Changing a nanobody against an Asgard GRAM domain-containing protein

Target: MVKKVFQKRISEIRDKFKGKNIIISLNSANFFGQDSYKSRQIRGNGVLVLTQEELYFEMWHPKKVLKIPTTTILKVEITKSFLRKSVFRKLLKVMFQNENGEEEAAAWWVSSLDKWIEELEKVKQ

Starting nanobody: EVQLVESGGGLVQAGGSLRLSCAASGFTLSTYATTWYRQAPGKEREWVAAIKSDGFTMYADSVKGRFTISRDNSKNTVYLQMNSLKPEDTAVYYCNVLLEDSSGFQRPYWGQGTQVTVSS

This is the structural model for those sequences.
């Protein structure tokens, strides 16, 4: 996907964080899915943002938003497999309590993976 | 033994106020984030507010400006001050903490809950 084609969408998403203290962000994180979607997985690139309050992901297209309050994060890890599929690159995997209090996981391919792990570990508590 | 005990619920008229308490034993509350959830009959549990170990506070949009979470470390207790209460705030309120085990996994612990009923 060509980032220039979606620059207006990226700007719209980033504007939601205007005036907020962003710890780390990535405009082109590749979303590998989340457990609760089962066979209805929607994959694609989007904006991933970490603040003290949340890990926020929004796809460029179609619009899909995942908000994970930092206080609900159960574990942050690196994995080479997700949803029973092996991948050739290391993924950022976040396990969290969803809004129903149930365990769920989501995963992304991100640049600077070690930095994402480091910053997520700092804000979990 | 890890325990969380909520108290302070009750019946209040719309527009009124209540202060909930979550008293912790078996661990030091200030080293962990504490979260309030609520569940109305027939609805899914809803995240409401949290206070982090460093004191940073967070709120759901539905309660921003009306609810205030705070912590008294000397009493090992977290509070939820609820002002301008609406009938929609009627629910059982639960406090929750995630305690880290030896593998680094955060295990959830819940209180038994306290009922808040807001009459119109």
């Amino acid at each position: 996907m060509v980032k220039k084609v979606f620059q207006k969408r990226i700007s719209e998403i980033r504007d939601k964080f205007k005036g907020k203290n962003i710890i780390i962000s990535l405009n082109s994180a590749n979303f590998f899915g989340q457990d609760s979607y089962k066979s209805r997985q929607i994959r694609g690139n989007g904006v991933l943002v970490l603040t003290q309050e949340e890990l926020y992901f929004e796809m460029w297209h179609p619009k899909k938003v995942l908000k994970i309050p930092t206080t609900t994060i159960l574990k942050v890890e690196i994995t080479k497999s997700f949803l029973r599929k092996s991948v050739f690159r290391k993924l950022l995997k976040v396990m969290f309590q969803n809004e129903n209090g149930e365990e769920e996981a989501a995963a992304w391919w991100v640049s600077s993976l070690d930095k994402w792990i480091e910053e997520l570990e700092k804000v979990k508590q | 033994e890890v325990q969380l005990v909520e108290s302070g619920g009750g019946l209040v008229q719309a527009g009124g106020s209540l202060r909930l308490s979550c008293a912790a034993s078996g661990f030091t509350l200030s080293t962990y984030a504490t979260t309030w959830y609520r569940q109305a009959p027939g609805k899914e549990r809803e995240w409401v507010a949290a206070i982090k170990s460093d004191g940073f506070t967070m709120y759901a949009d539905s309660v921003k400006g009306r609810f205030t979470i705070s912590r008294d470390n000397s009493k090992n207790t977290v509070y939820l001050q609820m002002n301008s209460l609406k009938p929609e705030d009627t629910a059982v309120y639960y406090c929750n903490v995630l305690l880290e085990d030896s593998s680094g996994f955060q295990r959830p612990y819940w209180g038994q809950g306290t009922q808040v009923t807001v009459s119109s």

The site took in the target's Gln52 and Glu53, the stretch from Pro69 to Lys75, the strand and loop from Met95 to Glu103, and the chain's end at Gln125. Every complex here was modeled, so structures and outcomes alike are predictions rather than measurements. Numbering is sequential along each chain, with no antibody scheme.

Trial 1 combined A50S in CDR2 with L98P in CDR3. Ala50 had rested on target Thr71, while Leu98 lay against target Thr72 and Leu74 and hydrogen-bonded through its backbone to Gln125. The predicted effect was negative, and the model could not place the binder reliably. Proline lacks a backbone NH, which may have mattered, but the two changes were not separated.

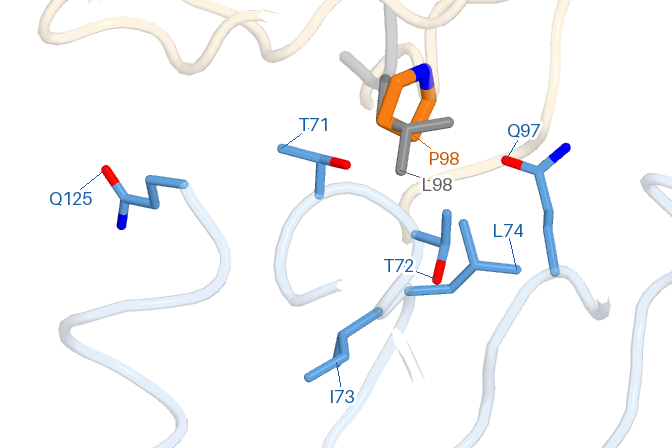
L98P near target Thr72, Leu74 and Gln125, with the old side chain gray, the new one orange and target residues blue. Each close-up shows one of several predicted models, with close polar atoms joined by dashes; the text counts only contacts that most of the models share.

Trial 2 paired N96D with F105Y, both in CDR3. Asn96 had grazed target Gln97, and Phe105 had covered target Leu74, Lys75, Met95 and Glu103. The predicted effect was strongly negative. No dependable complex emerged to explain it, and the starting sequence remained the working design.

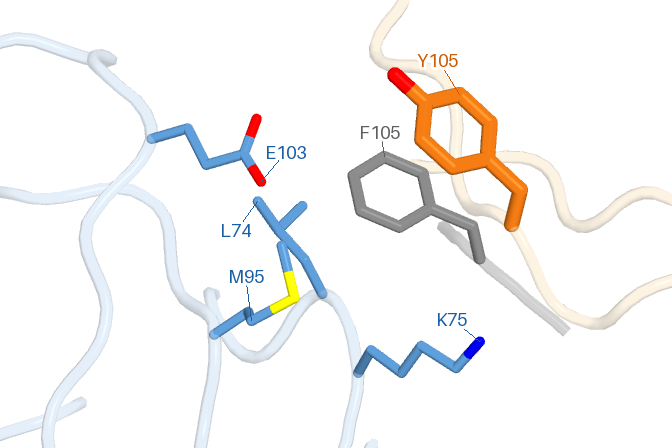
F105Y overlaid on the earlier pose, with target Leu74, Lys75, Met95 and Glu103.

Trial 3 made F56L in CDR2 and S103K in CDR3. Phe56 had leaned on target Gln52 and Glu53, and Ser103 had brushed target Lys75. Together they had a positive predicted effect, and both entered the working design. Leu56 kept the Glu53 contact, while Lys103 found no steady partner. In the framework, Tyr37 reached target Gly101 and Trp47 bonded backbone to backbone with target Glu99, although CDR3's Phe105 left target Leu74. The binder may have reseated, but neither change could be credited alone.

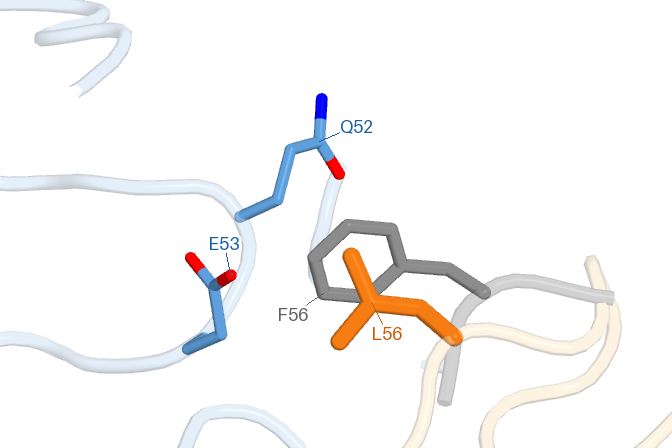
F56L beside target Gln52 and Glu53.

Trial 4 tried L56F with Q106N. Leu56 had touched target Glu53, and CDR3's Gln106 had paired backbones with target Leu74 while lying against it and Lys124. This pair's predicted effect was negative. Phe56 still met Glu53. Asn106 held Leu74 and bonded to the target's Ile73 backbone, but lost Lys124, perhaps for lack of reach. The binder also lost contacts with target Pro69 and Gln125, and either change could have been responsible.

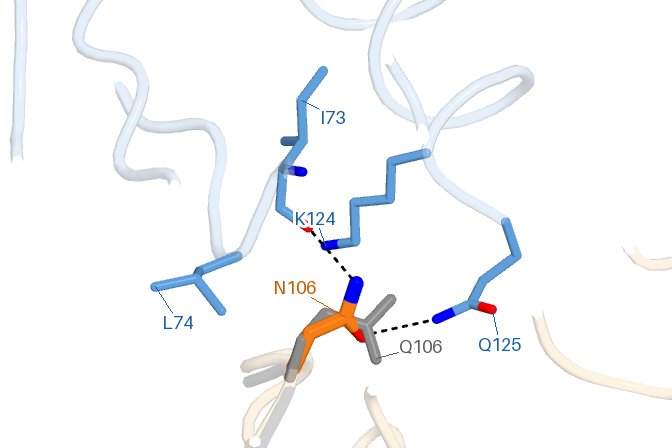
Q106N with target Ile73, Leu74, Lys124 and Gln125.

Trial 5, L56Q, replaced the leucine resting on target Glu53 with a polar amide. The predicted effect was negative by a wide margin, leaving the binding position uncertain. This spot probably needed a nonpolar surface against the glutamate's carbon chain.

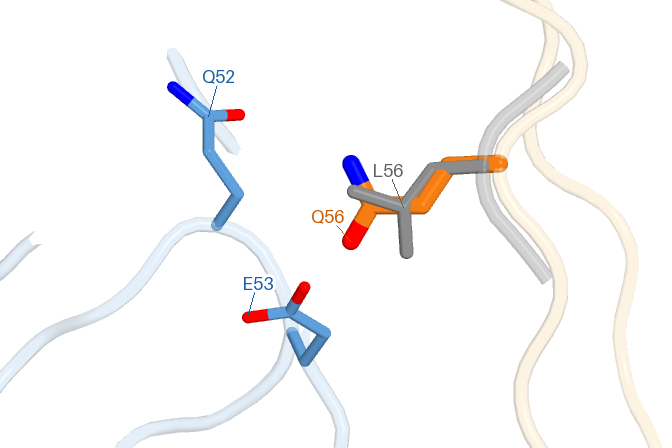
L56Q next to target Gln52 and Glu53.

Trial 6 was P108N, at a CDR3 proline that only skimmed target Gln97. A large negative effect was predicted, with no trustworthy complex. So light a contact could hardly explain that, and the proline may instead have been holding the loop in shape.

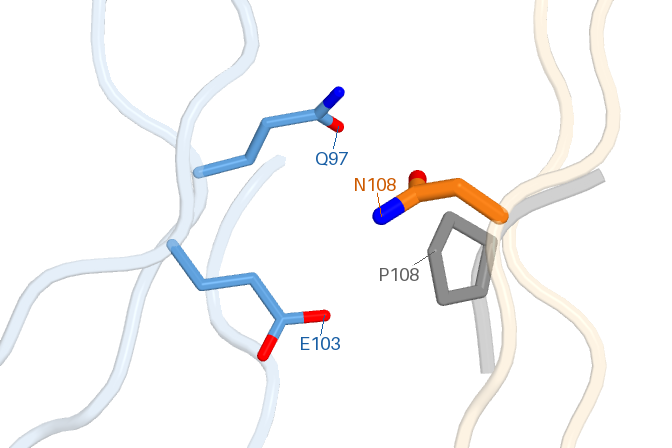
P108N near target Gln97 and Glu103.

Trial 7 made F105Y by itself, adding a hydroxyl to the ring then lying on target Lys75 and Met95. Its predicted effect was positive, and it joined the working design. Tyr105 sat on target Leu74 and Met95 and hydrogen-bonded to target Glu103, so it seemed to suit a greasy patch with an acidic edge. This cast suspicion on N96D in trial 2, though the background had differed.

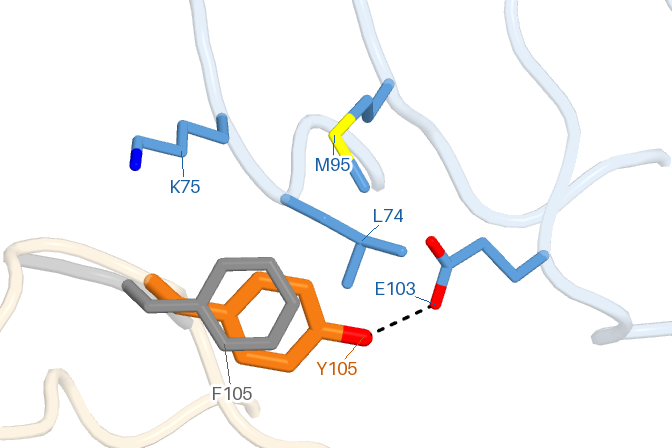
F105Y among target Leu74, Lys75, Met95 and Glu103.

Trial 8 made L98P alone, replacing the leucine that met target Thr72, Leu74 and Gln125. The predicted effect came out negative. Pro98 only grazed the target and lost the backbone bond to Gln125, and binder Tyr105 slipped off Leu74. New contacts elsewhere apparently could not repay the loss of both side-chain packing and a hydrogen bond.

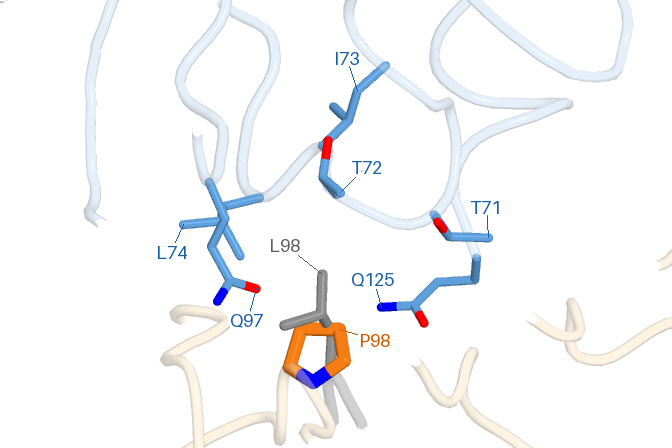
L98P with target Thr71, Thr72, Leu74 and Gln125.

Trial 9 was N96Y, at an asparagine now hydrogen-bonded to target Gln97. The predicted effect was sharply negative, and the binder had no convincing placement. The ring may have been too bulky, besides removing the bonding amide.

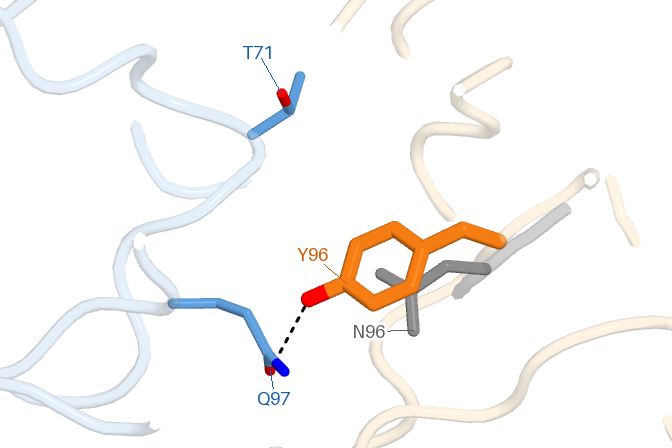
N96Y near target Thr71 and Gln97.

Trial 10, L98S, put a small polar residue where leucine had covered target Thr72 and Leu74. The prediction was a large negative effect, without a reliable complex. Serine retains a backbone NH, so the leucine's hydrophobic bulk probably mattered in its own right.

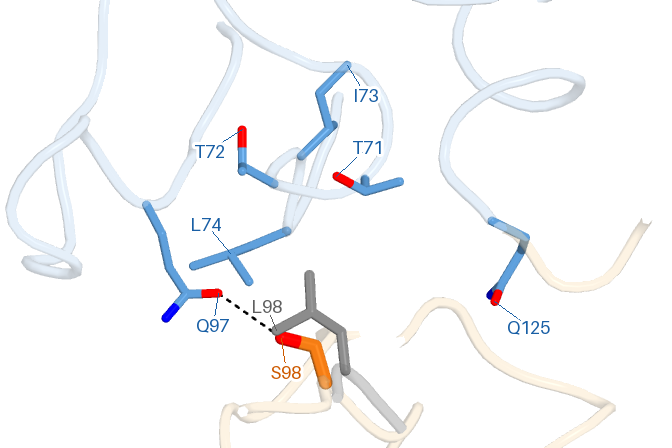
L98S beside target Thr72, Leu74 and Gln125.

Trial 11 made K52T in CDR2. Lys52 had hydrogen-bonded to target Thr70 and the backbones of target Gln52 and Val123, while lying along Thr71 and Gln125. Here the predicted effect was negative. The binder docked differently, with Thr52 against target Asn100. Threonine was presumably too short to replace an amine that tied three parts of the target together.

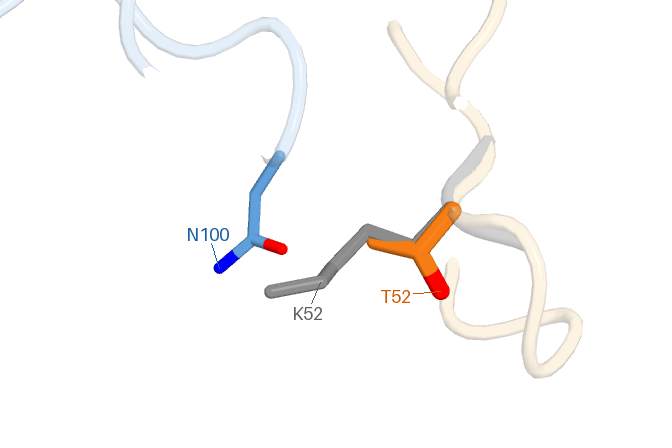
K52T near target Asn100, with the old binder superimposed on the new pose.

Trial 12 tried L56Y at the leucine touching target Glu53. It had a negative predicted effect. Tyr56 lay on target Gln52 and Glu53 and hydrogen-bonded to the latter, but the binder lost its Gly101 contact and its bonds to target Glu99 and Gln97. The larger ring may have shifted the binder, trading a local gain for distant losses.

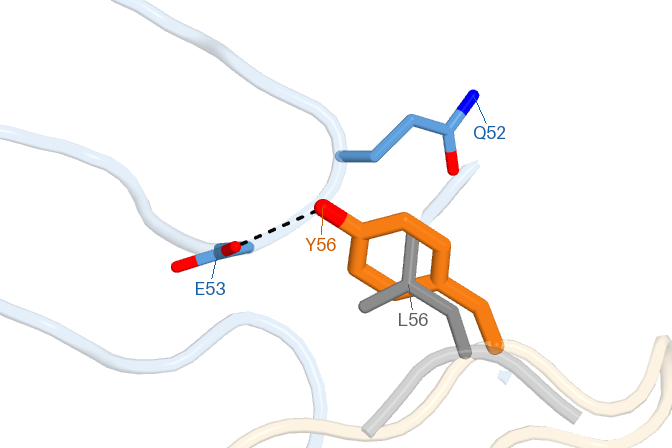
L56Y against target Gln52 and Glu53.

Trial 13 was P108T, where the proline lightly touched target Leu74 and Gln97. The effect was predicted to be strongly negative, and the pose was unresolved. As with asparagine, losing proline's backbone restraint seemed the likeliest cause.

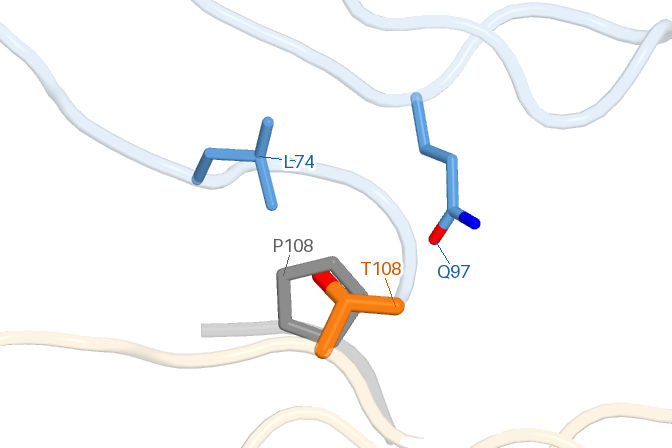
P108T near target Leu74 and Gln97.

Trial 14 combined L98I with Y105T. Leu98 had met target Thr72, Leu74 and Gln125, and Tyr105 had met target Leu74, Met95 and Glu103. The combined predicted effect was negative. Ile98 preserved the leucine's contacts and added target Gln97, whereas Thr105 held nothing steadily and binder Gln106 lost its backbone pairing with Leu74. The missing ring was the likelier cause, though neither change was isolated.

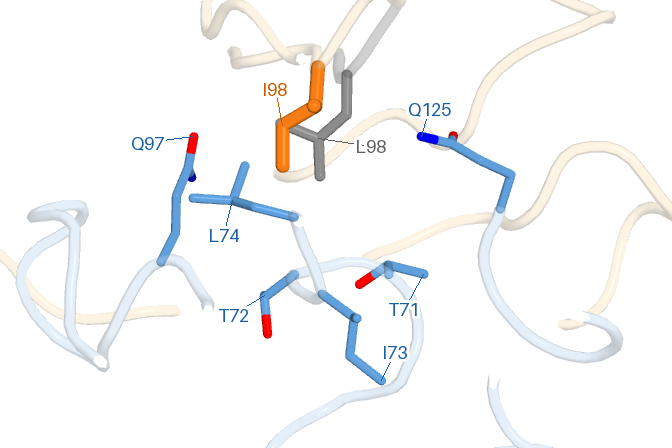
L98I with target Thr72, Leu74, Gln97 and Gln125.

Trial 15 made Y32H in CDR1, where the tyrosine lay against target Gln125. A positive effect was predicted, and the working design took up the change. His32 kept that contact, and binder Ala33 now rested on Gln125 too. Leu56 gained target Gln52, and Tyr105 gained target Lys75. The smaller ring may have let the binder settle closer around the target's last residue.

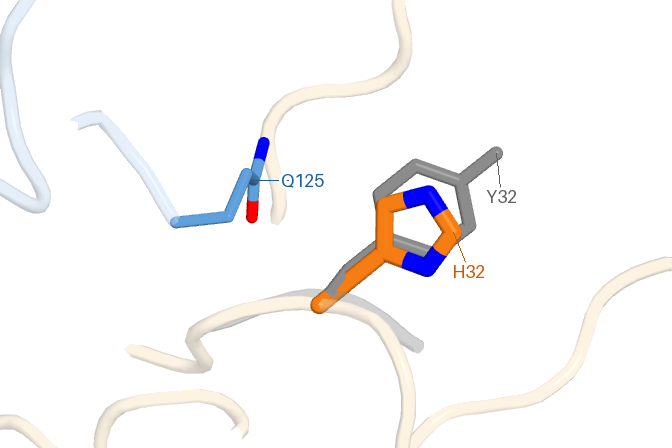
Y32H beside target Gln125.

Trial 16 was Q106D, at the glutamine that paired backbones with target Leu74 and touched target Lys124. Its predicted effect was heavily negative. Asp106 kept the pairing and formed a salt bridge with Lys124, while binder Tyr105 lost target Met95. These contacts hardly explained so large a drop, though stripping water from a charged group may have been costly.

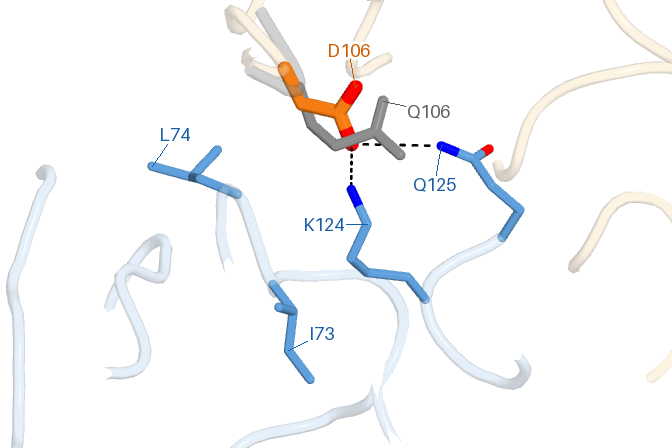
Q106D with target Ile73, Leu74, Lys124 and Gln125.

Trial 17 made N96A, where the asparagine by then only brushed target Gln97. The predicted effect was negative, and Ala96 had no steady contact. With tyrosine also faring poorly, the position seemed to prefer asparagine's size and polarity.

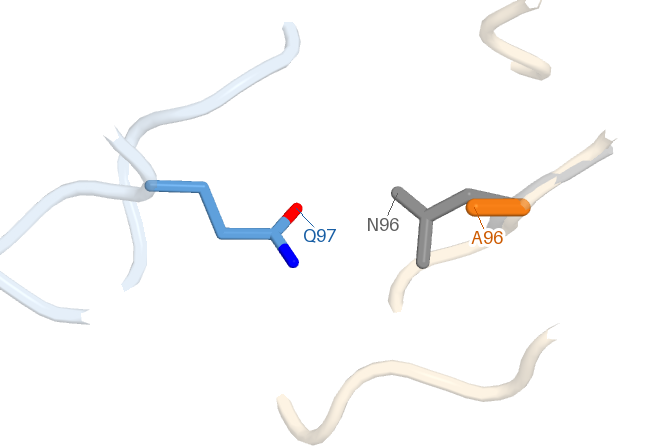
N96A near target Gln97.

The best design overall came from trial 15. It carried Y32H, F56L, S103K and F105Y, and it had a confidently modeled interface and a large positive predicted effect relative to the start.

Final nanobody: EVQLVESGGGLVQAGGSLRLSCAASGFTLSTHATTWYRQAPGKEREWVAAIKSDGLTMYADSVKGRFTISRDNSKNTVYLQMNSLKPEDTAVYYCNVLLEDSKGYQRPYWGQGTQVTVSS

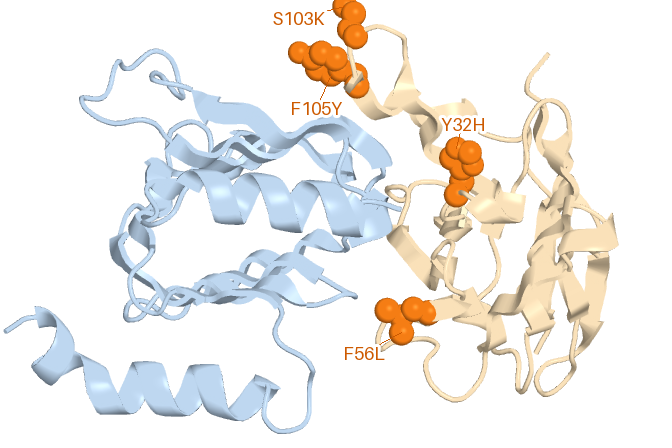
The whole final complex, with the target pale blue, the binder pale orange and side chains that differ from the start as orange spheres.

Against this target, the predictions favored a long hydrogen-bond donor at binder position 52, lysine, reaching target Gln52, Thr70 and Val123. They favored hydrophobic bulk with a free backbone NH at 98, over target Thr72, Leu74 and Gln125. Tyrosine did best at 105 on target Met95, although its bond to target Glu103 was absent from the final model. Leucine suited 56 beside target Glu53, histidine suited 32 beside target Gln125, and neutral glutamine suited 106 along target Leu74. Framework contacts with target Glu99 through Gly101 completed the interface.

The predictions argued against shortening Lys52, against proline or serine at 98, glutamine or tyrosine at 56 and aspartate at 106, and against replacing Asn96 or Pro108, however little those two touched. An added hydrogen bond or salt bridge was no guarantee of better predicted binding when contacts elsewhere gave way.